# Mutations at the interface between an antibody Fv and a probable Fe(2+)-trafficking protein

The starting design was an antibody Fv that sat against a probable Fe(2+)-trafficking protein from bacteria, mainly through its heavy-chain loops. All structures and outcomes described here were computational predictions, and none was measured experimentally.

Target sequence: MARMVHCVKLGREAEGLEKPPLKGEVGKRIFENVSKDAWRMWLEHSKMLINEYRLDLISEAGQRIWMTELDKYFFSGGTEAAQPPPDYVAPKDKQE

Starting design: VH: QVQLVQSGAEVKKPGSSVKVSCKASGGTSPLKSISWVRQAPGQGLEWMGGIIIVVNLINYAQKFQGRVTITADESSAYMELSSLRSEDTAVYYCATRPNTPGIRAFAYWGQGTLVTVSS VL: DIQMTQSPSTLSASVGDRVTITCRASQNIDDELAWYQQKPGKAPNLLIYKASTLFTGVPSRFSGSGSGTEFTLTISSLQPDDLATYYCQQDYTGSTFGQGTKVEVK

Binder residues carry H: for the heavy chain or L: for the light chain, and unprefixed residues belong to the target. Numbering is sequential along each chain and follows no antibody scheme.

The interface centred on the target loop from Arg54 to Ser59. H:Arg97 and H:Gly102 engaged Asp56, H:Lys32 lay against Ile58, and L:Glu32 and L:Tyr92 met Arg54. Alongside, CDR-H2 covered a largely hydrophobic surface formed by Leu43, Leu57, Gln63 and Trp66. Each round mutated the working design, the best so far, and only predicted improvements were carried forward.

## Round 1: H:valine 55 to leucine and L:glutamate 32 to glutamine

H:Val55 rested on Leu57 and Trp66, while L:Glu32 formed a salt bridge with Arg54 and lay near the like-charged Asp93. With leucine and glutamine in their places, predicted affinity was lowered.

H:Leu55 additionally reached Gln63, but L:Gln32 held no steady contact. Losing the salt bridge may have outweighed the added packing, although neither mutation was tested alone.

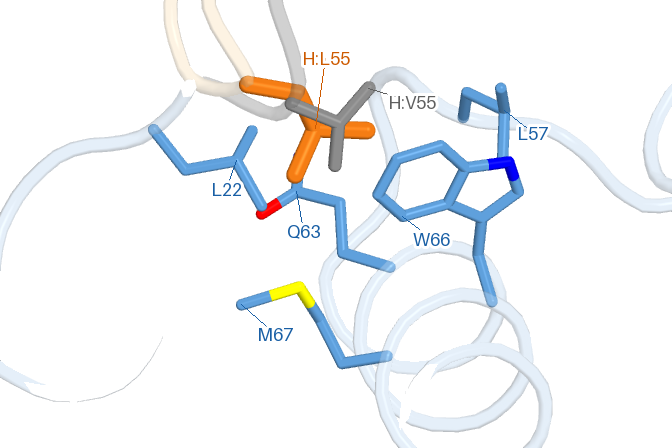
H:valine 55 to leucine, with the old side chain gray, the new one orange, and target residues including Leu57, Gln63 and Trp66 blue. The close-ups each come from a single predicted structure, whose polar contacts are dashed; the text follows the consensus of the predictions, so the two can differ.

## Round 2: H:asparagine 99 to isoleucine

H:Asn99, in CDR-H3, only grazed Ile58. What its mutation to isoleucine produced was much weaker predicted binding.

The contact stayed marginal, so it did not explain the loss. The asparagine may have supported a loop shape that a branched, nonpolar residue could not.

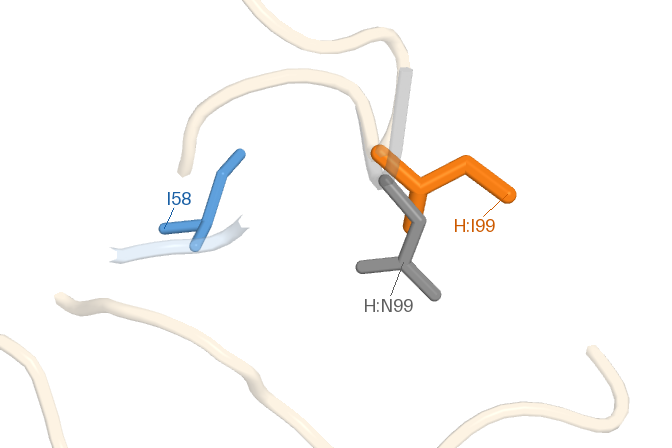
H:asparagine 99 to isoleucine, beside Ile58.

## Round 3: H:lysine 32 to valine and L:lysine 50 to aspartate

H:Lys32 in CDR-H1 leaned on Ile58, and L:Lys50 in CDR-L2 brushed Asp93. Introducing valine and aspartate was predicted to weaken binding greatly.

The variant could not be placed reliably on the target. Shortening the side chain against Ile58 and bringing negative charge toward Asp93 were both plausible causes.

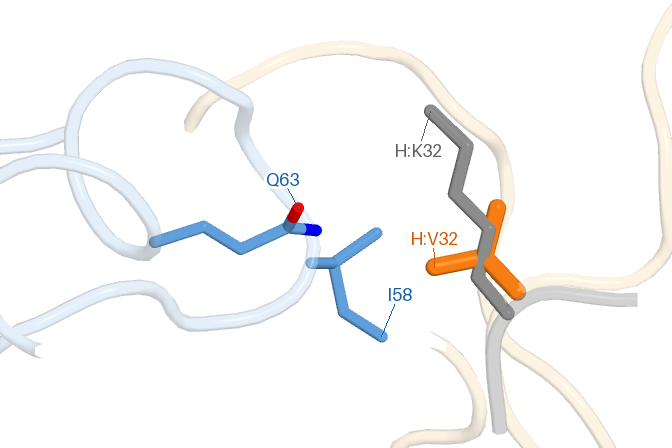
H:lysine 32 to valine, with Ile58 and Gln63.

## Round 4: H:valine 54 to isoleucine

H:Val54 in CDR-H2 lay against Gln63. Isoleucine left the binder about on par with the working design in modelled binding and was not kept.

It met the same residue, suggesting that the extra carbon found nothing useful to cover.

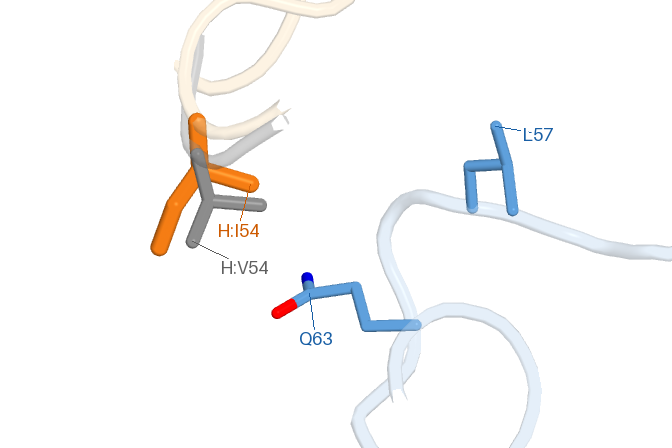
H:valine 54 to isoleucine, near Leu57 and Gln63.

## Round 5: H:isoleucine 58 to proline

H:Ile58, also in CDR-H2, had no persistent target contact. The proline variant was expected to bind more strongly and became the working design.

H:Pro58 only skimmed Lys47, but neighbouring H:Asn59 now packed against that lysine, and L:Thr93 hydrogen-bonded to Asn51. Because proline restricts the backbone, it may have held the loop in a shape suited to this target helix.

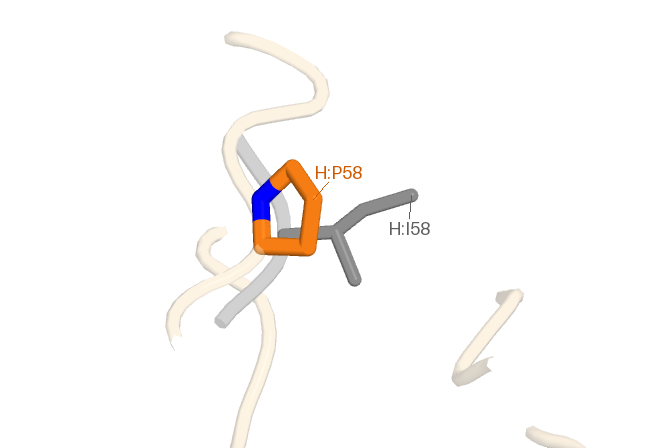
H:isoleucine 58 to proline, with no target residue close enough to be drawn.

## Round 6: L:threonine 53 to serine and L:aspartate 91 to tyrosine

Neither L:Thr53 in CDR-L2 nor L:Asp91 in CDR-L3 touched the target consistently. With serine and tyrosine, computed affinity was neither appreciably raised nor lowered.

The new residues were equally unengaged, which probably explained the tolerance. Elsewhere, framework residue H:Glu74 gained a salt bridge with Lys23, while H:Arg104 lost its hydrogen bond to the Leu55 backbone.

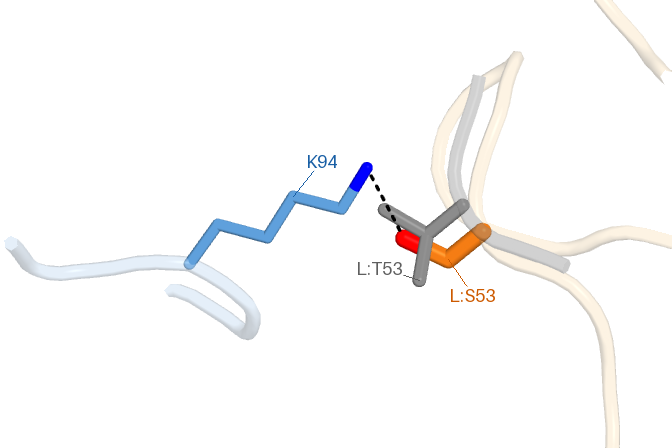
L:threonine 53 to serine, with Lys94.

## Round 7: H:threonine 100 to histidine

H:Thr100 in CDR-H3 made glancing contact with Ile58. Mutation to histidine produced weaker predicted binding.

The histidine lay against Gln95 and Glu96 and hydrogen-bonded to the Gln95 backbone. The H:Glu74 bridge appeared again, but L:Thr93 lost Asn51. Contacts at the target's extreme C-terminus may have been worth little, since chain ends are often mobile.

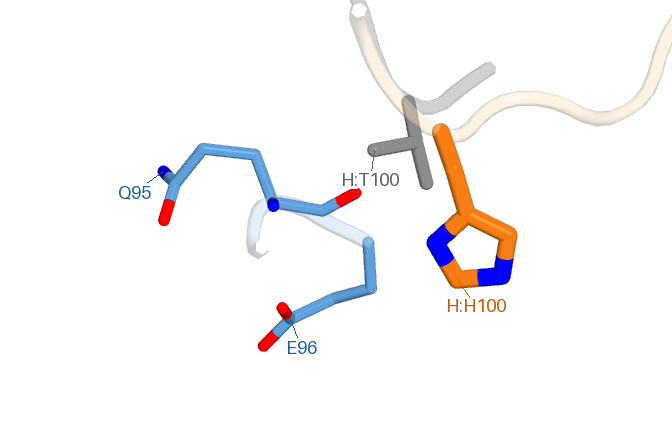
H:threonine 100 to histidine, beside Gln95 and Glu96.

## Round 8: H:arginine 104 to lysine and H:phenylalanine 106 to leucine

In CDR-H3, H:Arg104 bonded to the Leu55 backbone but sat near the positive Arg54, while H:Phe106 made no steady contact. Lysine and leucine together were predicted to strengthen binding, and both were carried forward.

H:Lys104 remained near Arg54 without the hydrogen bond, and H:Leu106 stayed unengaged. The H:Glu74 bridge to Lys23 formed, though it had appeared before without a net gain. Milder crowding near Arg54 or a better-seated loop was possible, but the two contributions could not be separated.

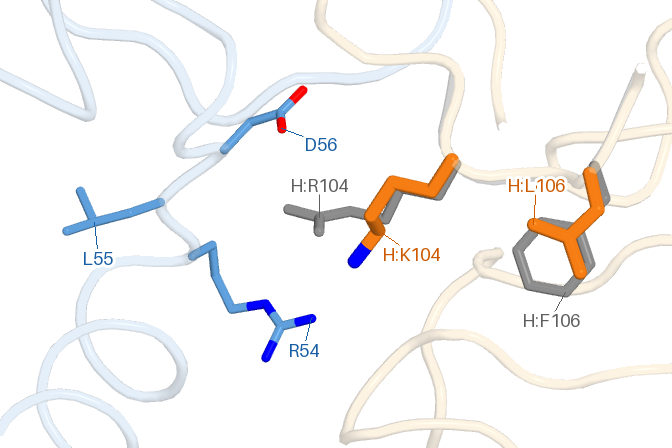
H:arginine 104 to lysine and H:phenylalanine 106 to leucine, with Arg54, Leu55 and Asp56.

## Round 9: H:proline 98 to isoleucine and L:lysine 50 to tyrosine

H:Pro98 in CDR-H3 lightly touched Ile58, as L:Lys50 did Asp93. Isoleucine and tyrosine made the binder inferior to the working design in predicted binding.

H:Ile98 added no contact, whereas L:Tyr50 packed against Lys92, which also gained salt bridges with L:Asp31 and L:Glu32. These additions may not have repaid the loss of proline's rigidity or lysine's charge.

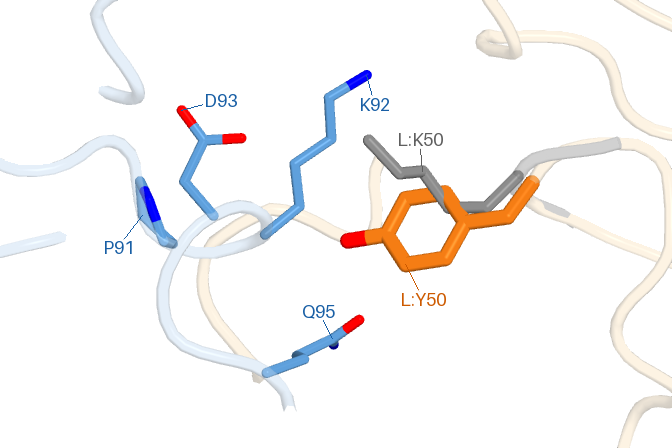
L:lysine 50 to tyrosine, near Pro91, Lys92, Asp93 and Gln95.

## Round 10: H:leucine 57 to histidine and H:asparagine 99 to tyrosine

H:Leu57 in CDR-H2 rested on Leu43, and H:Asn99 scarcely reached Ile58. The variant bearing histidine and tyrosine was expected to bind far more weakly.

H:His57 exchanged Leu43 for Ile50, Leu57 and Trp66 and hydrogen-bonded to Ser46, while H:Tyr99 settled against Ile58. However, Lys47 lost its contact with H:Asn59 and a backbone hydrogen bond that H:Pro58 had by then acquired. Either mutation could have disturbed its loop.

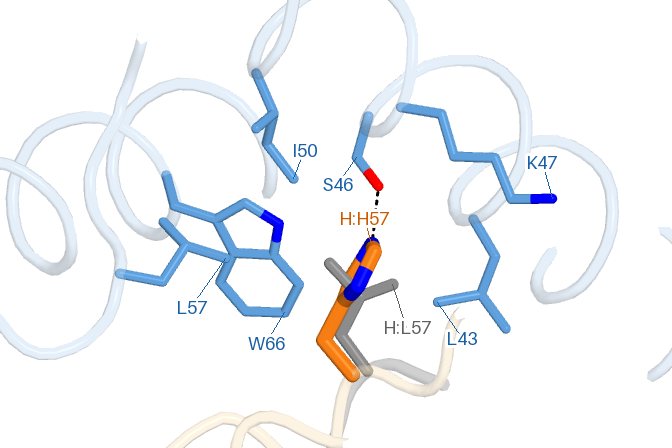
H:leucine 57 to histidine, among Leu43, Ser46, Lys47, Ile50, Leu57 and Trp66.

## Round 11: H:lysine 104 to glutamate

H:Lys104 lay close to the like-charged Arg54. When glutamate reversed its charge, predicted affinity was sharply lowered.

H:Glu104 formed a salt bridge with Lys92 but approached the negative Asp56. The mutation apparently traded one repulsion for a costlier one, beside the aspartate that anchored CDR-H3.

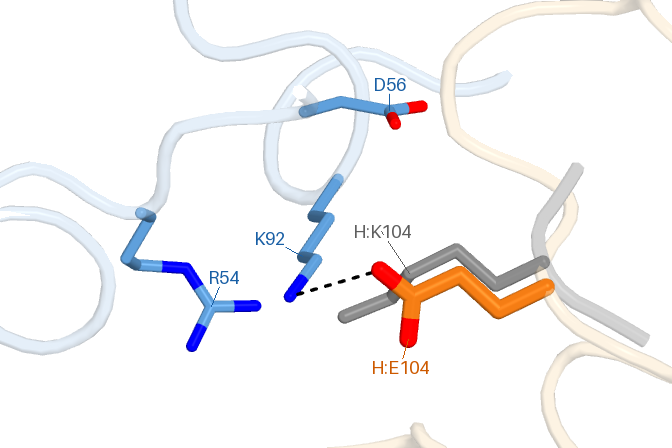
H:lysine 104 to glutamate, with Arg54, Asp56 and Lys92.

## Round 12: H:valine 55 to tryptophan

H:Val55 sat on the hydrophobic pair Leu57 and Trp66. What tryptophan produced here was far weaker modelled binding.

The pose shifted, and the indole met Leu22, Gln63, Trp66 and Met67, leaving Leu57. CDR-H2 gained other contacts but lost its packing on Leu43 and its hydrogen bonds to Pro21 and Lys47. The ring was probably too large to fit without displacing the loop.

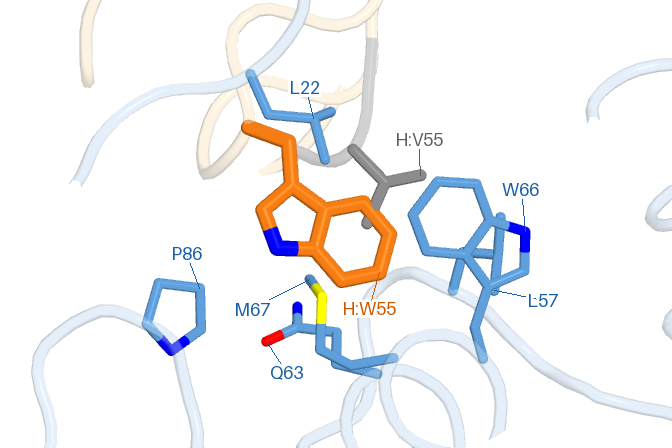
H:valine 55 to tryptophan, among Leu22, Leu57, Gln63, Trp66 and Met67.

## Round 13: L:tyrosine 92 to arginine

L:Tyr92 in CDR-L3 lay against Arg54 and hydrogen-bonded to it through its own backbone. Arginine was predicted to leave binding essentially unchanged and was not retained.

L:Arg92 packed against Asn51 and Arg54 and bonded to the Asn51 backbone, while L:Asp30 gained a salt bridge with Arg54. These gains plausibly balanced the lost hydrogen bond and the closeness of two arginines.

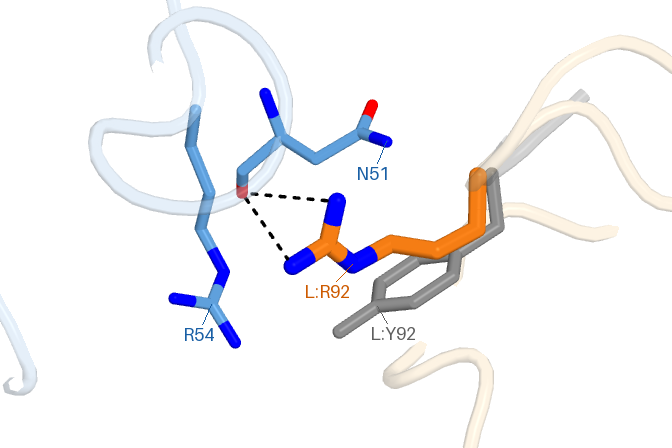
L:tyrosine 92 to arginine, beside Asn51 and Arg54.

## Round 14: H:leucine 31 to proline and L:threonine 53 to serine

H:Leu31 in CDR-H1 and L:Thr53 both lacked stable target contacts. Proline and serine left the binder roughly level with the working design in computed binding.

H:Pro31 found no partner and L:Ser53 merely brushed Asp93, consistent with both positions being peripheral.

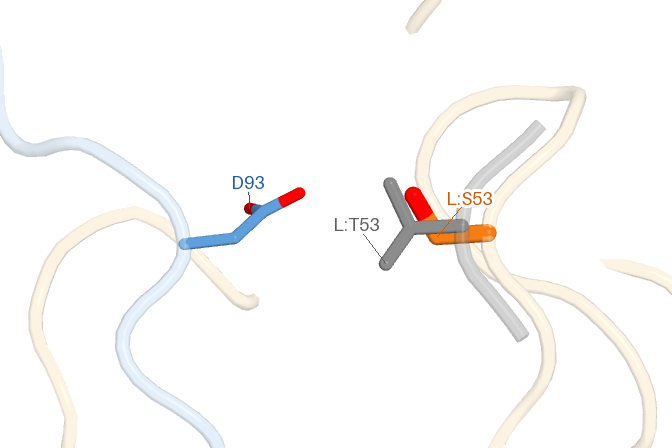
L:threonine 53 to serine, near Asp93.

## Round 15: L:lysine 50 to tryptophan

L:Lys50 had only a marginal contact with Asp93. For the tryptophan variant, binding was expected to be weaker than the working design's.

The indole lay against Lys92 and Gln95, L:Asp31 paired with Lys92, and H:Pro101 met Pro91. As in round 9, more contact with the target's tail brought no net benefit, perhaps because a positive charge near Asp93 mattered more.

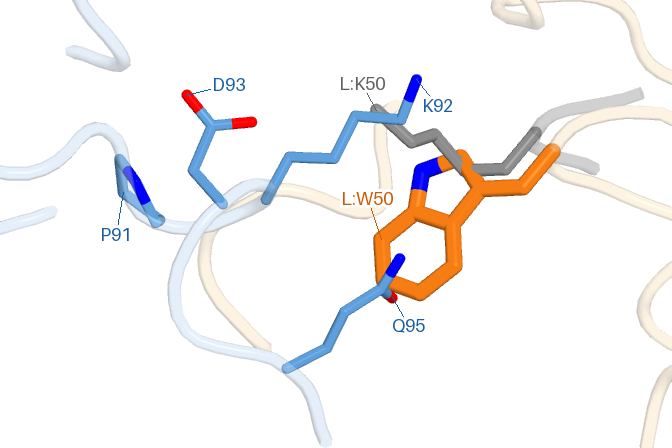
L:lysine 50 to tryptophan, with Pro91, Lys92, Asp93 and Gln95.

## Round 16: H:leucine 31 to proline and L:aspartate 91 to tyrosine

H:Leu31 and L:Asp91, neither steadily in contact with the target, became proline and tyrosine. Predicted affinity was about the same.

Neither replacement engaged the target, although H:Lys104 now packed against Asp56. Together with rounds 6 and 14, this suggested that both mutations were largely neutral.

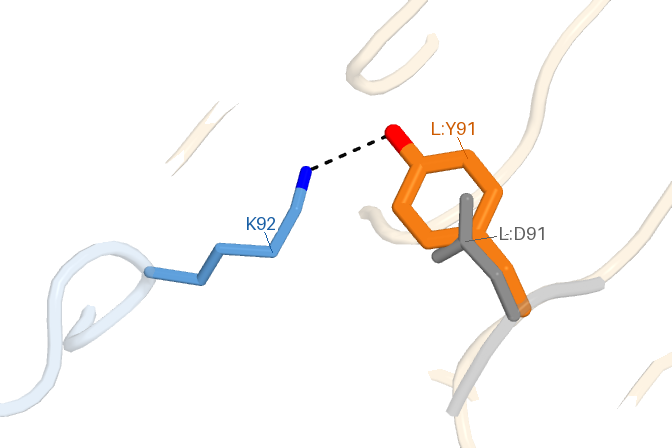
L:aspartate 91 to tyrosine, with Lys92.

## Round 17: H:isoleucine 52 to valine and H:arginine 97 to asparagine

H:Ile52 in CDR-H2 touched Leu57, while H:Arg97 in CDR-H3 formed a salt bridge with Asp56 and lay along Ile58. Shortening them to valine and asparagine produced much weaker predicted binding.

The binder adopted a different pose. H:Val52 still met Leu57, but H:Asn97 lost Asp56 and hardly reached Ile58. The missing salt bridge was the likelier cause, though no variant isolated it.

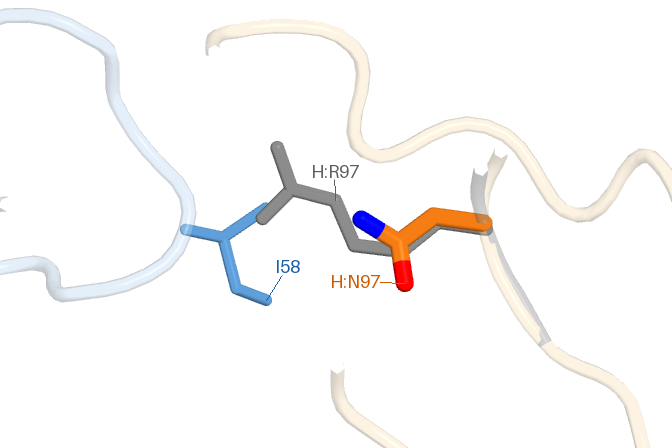
H:arginine 97 to asparagine beside Ile58, with the old binder laid onto the new pose.

## Round 18: H:leucine 57 to histidine

H:Leu57, which packed against Leu43, was this time mutated to histidine alone. The change was predicted to weaken binding severely.

H:His57 kept Leu43, added Ile50, Leu57 and Trp66, and hydrogen-bonded to Ser46. Yet H:Pro58 again lost its bond to Lys47, and H:Pro101 left Ser59. A polar ring probably suited this hydrophobic surface poorly, and could by itself have accounted for the loss in round 10.

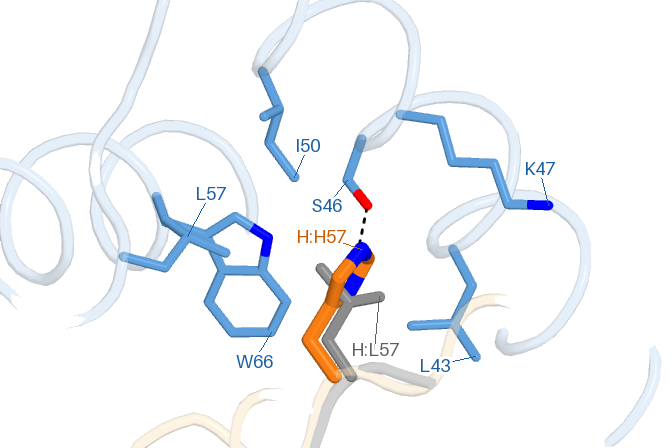
H:leucine 57 to histidine, with Leu43, Ser46, Lys47, Ile50, Leu57 and Trp66.

## The final design and what the target wants

The best design emerged from round 8 and combined H:isoleucine 58 to proline, H:arginine 104 to lysine and H:phenylalanine 106 to leucine. Its predicted binding was far better than that of the starting design, and its interface was modelled with confidence.

Final design: VH: QVQLVQSGAEVKKPGSSVKVSCKASGGTSPLKSISWVRQAPGQGLEWMGGIIIVVNLPNYAQKFQGRVTITADESSAYMELSSLRSEDTAVYYCATRPNTPGIKALAYWGQGTLVTVSS VL: DIQMTQSPSTLSASVGDRVTITCRASQNIDDELAWYQQKPGKAPNLLIYKASTLFTGVPSRFSGSGSGTEFTLTISSLQPDDLATYYCQQDYTGSTFGQGTKVEVK

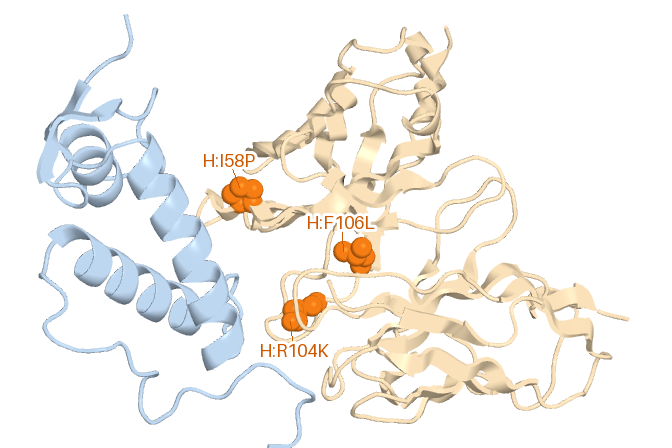
The final complex, with the target pale blue, the binder pale orange, and side chains that differ from the start as orange spheres.

The predictions favored medium-sized aliphatic side chains on the target's hydrophobic surface: H:Ile52 and H:Val55 on Leu57, H:Val55 also on Trp66, H:Leu57 on Leu43, and valine or isoleucine at H:54 against Gln63. They also favored proline at H:58, which engaged Lys47 together with H:Asn59. The hydrogen bond from H:Asn56 to Pro21 and the salt bridge from H:Glu74 to Lys23 completed this side of the interface.

At the central target loop, the favored arrangement held Asp56 with the positive H:Arg97 and the H:Gly102 backbone, Ile58 with the long side chain of H:Lys32, and Ser59 with H:Pro101. It kept asparagine at H:99 and paired lysine at H:104 with leucine at H:106. In the light chain, tyrosine or arginine served at L:92 against Arg54, and lysine was preferred at L:50.

The predictions argued against great bulk at H:55, histidine at H:57, negative charge at H:104 and aromatic rings reaching for the target's tail. Added contacts often accompanied weaker predicted binding, so preserving the fit of CDR-H2 and CDR-H3 appeared to matter more than enlarging the interface.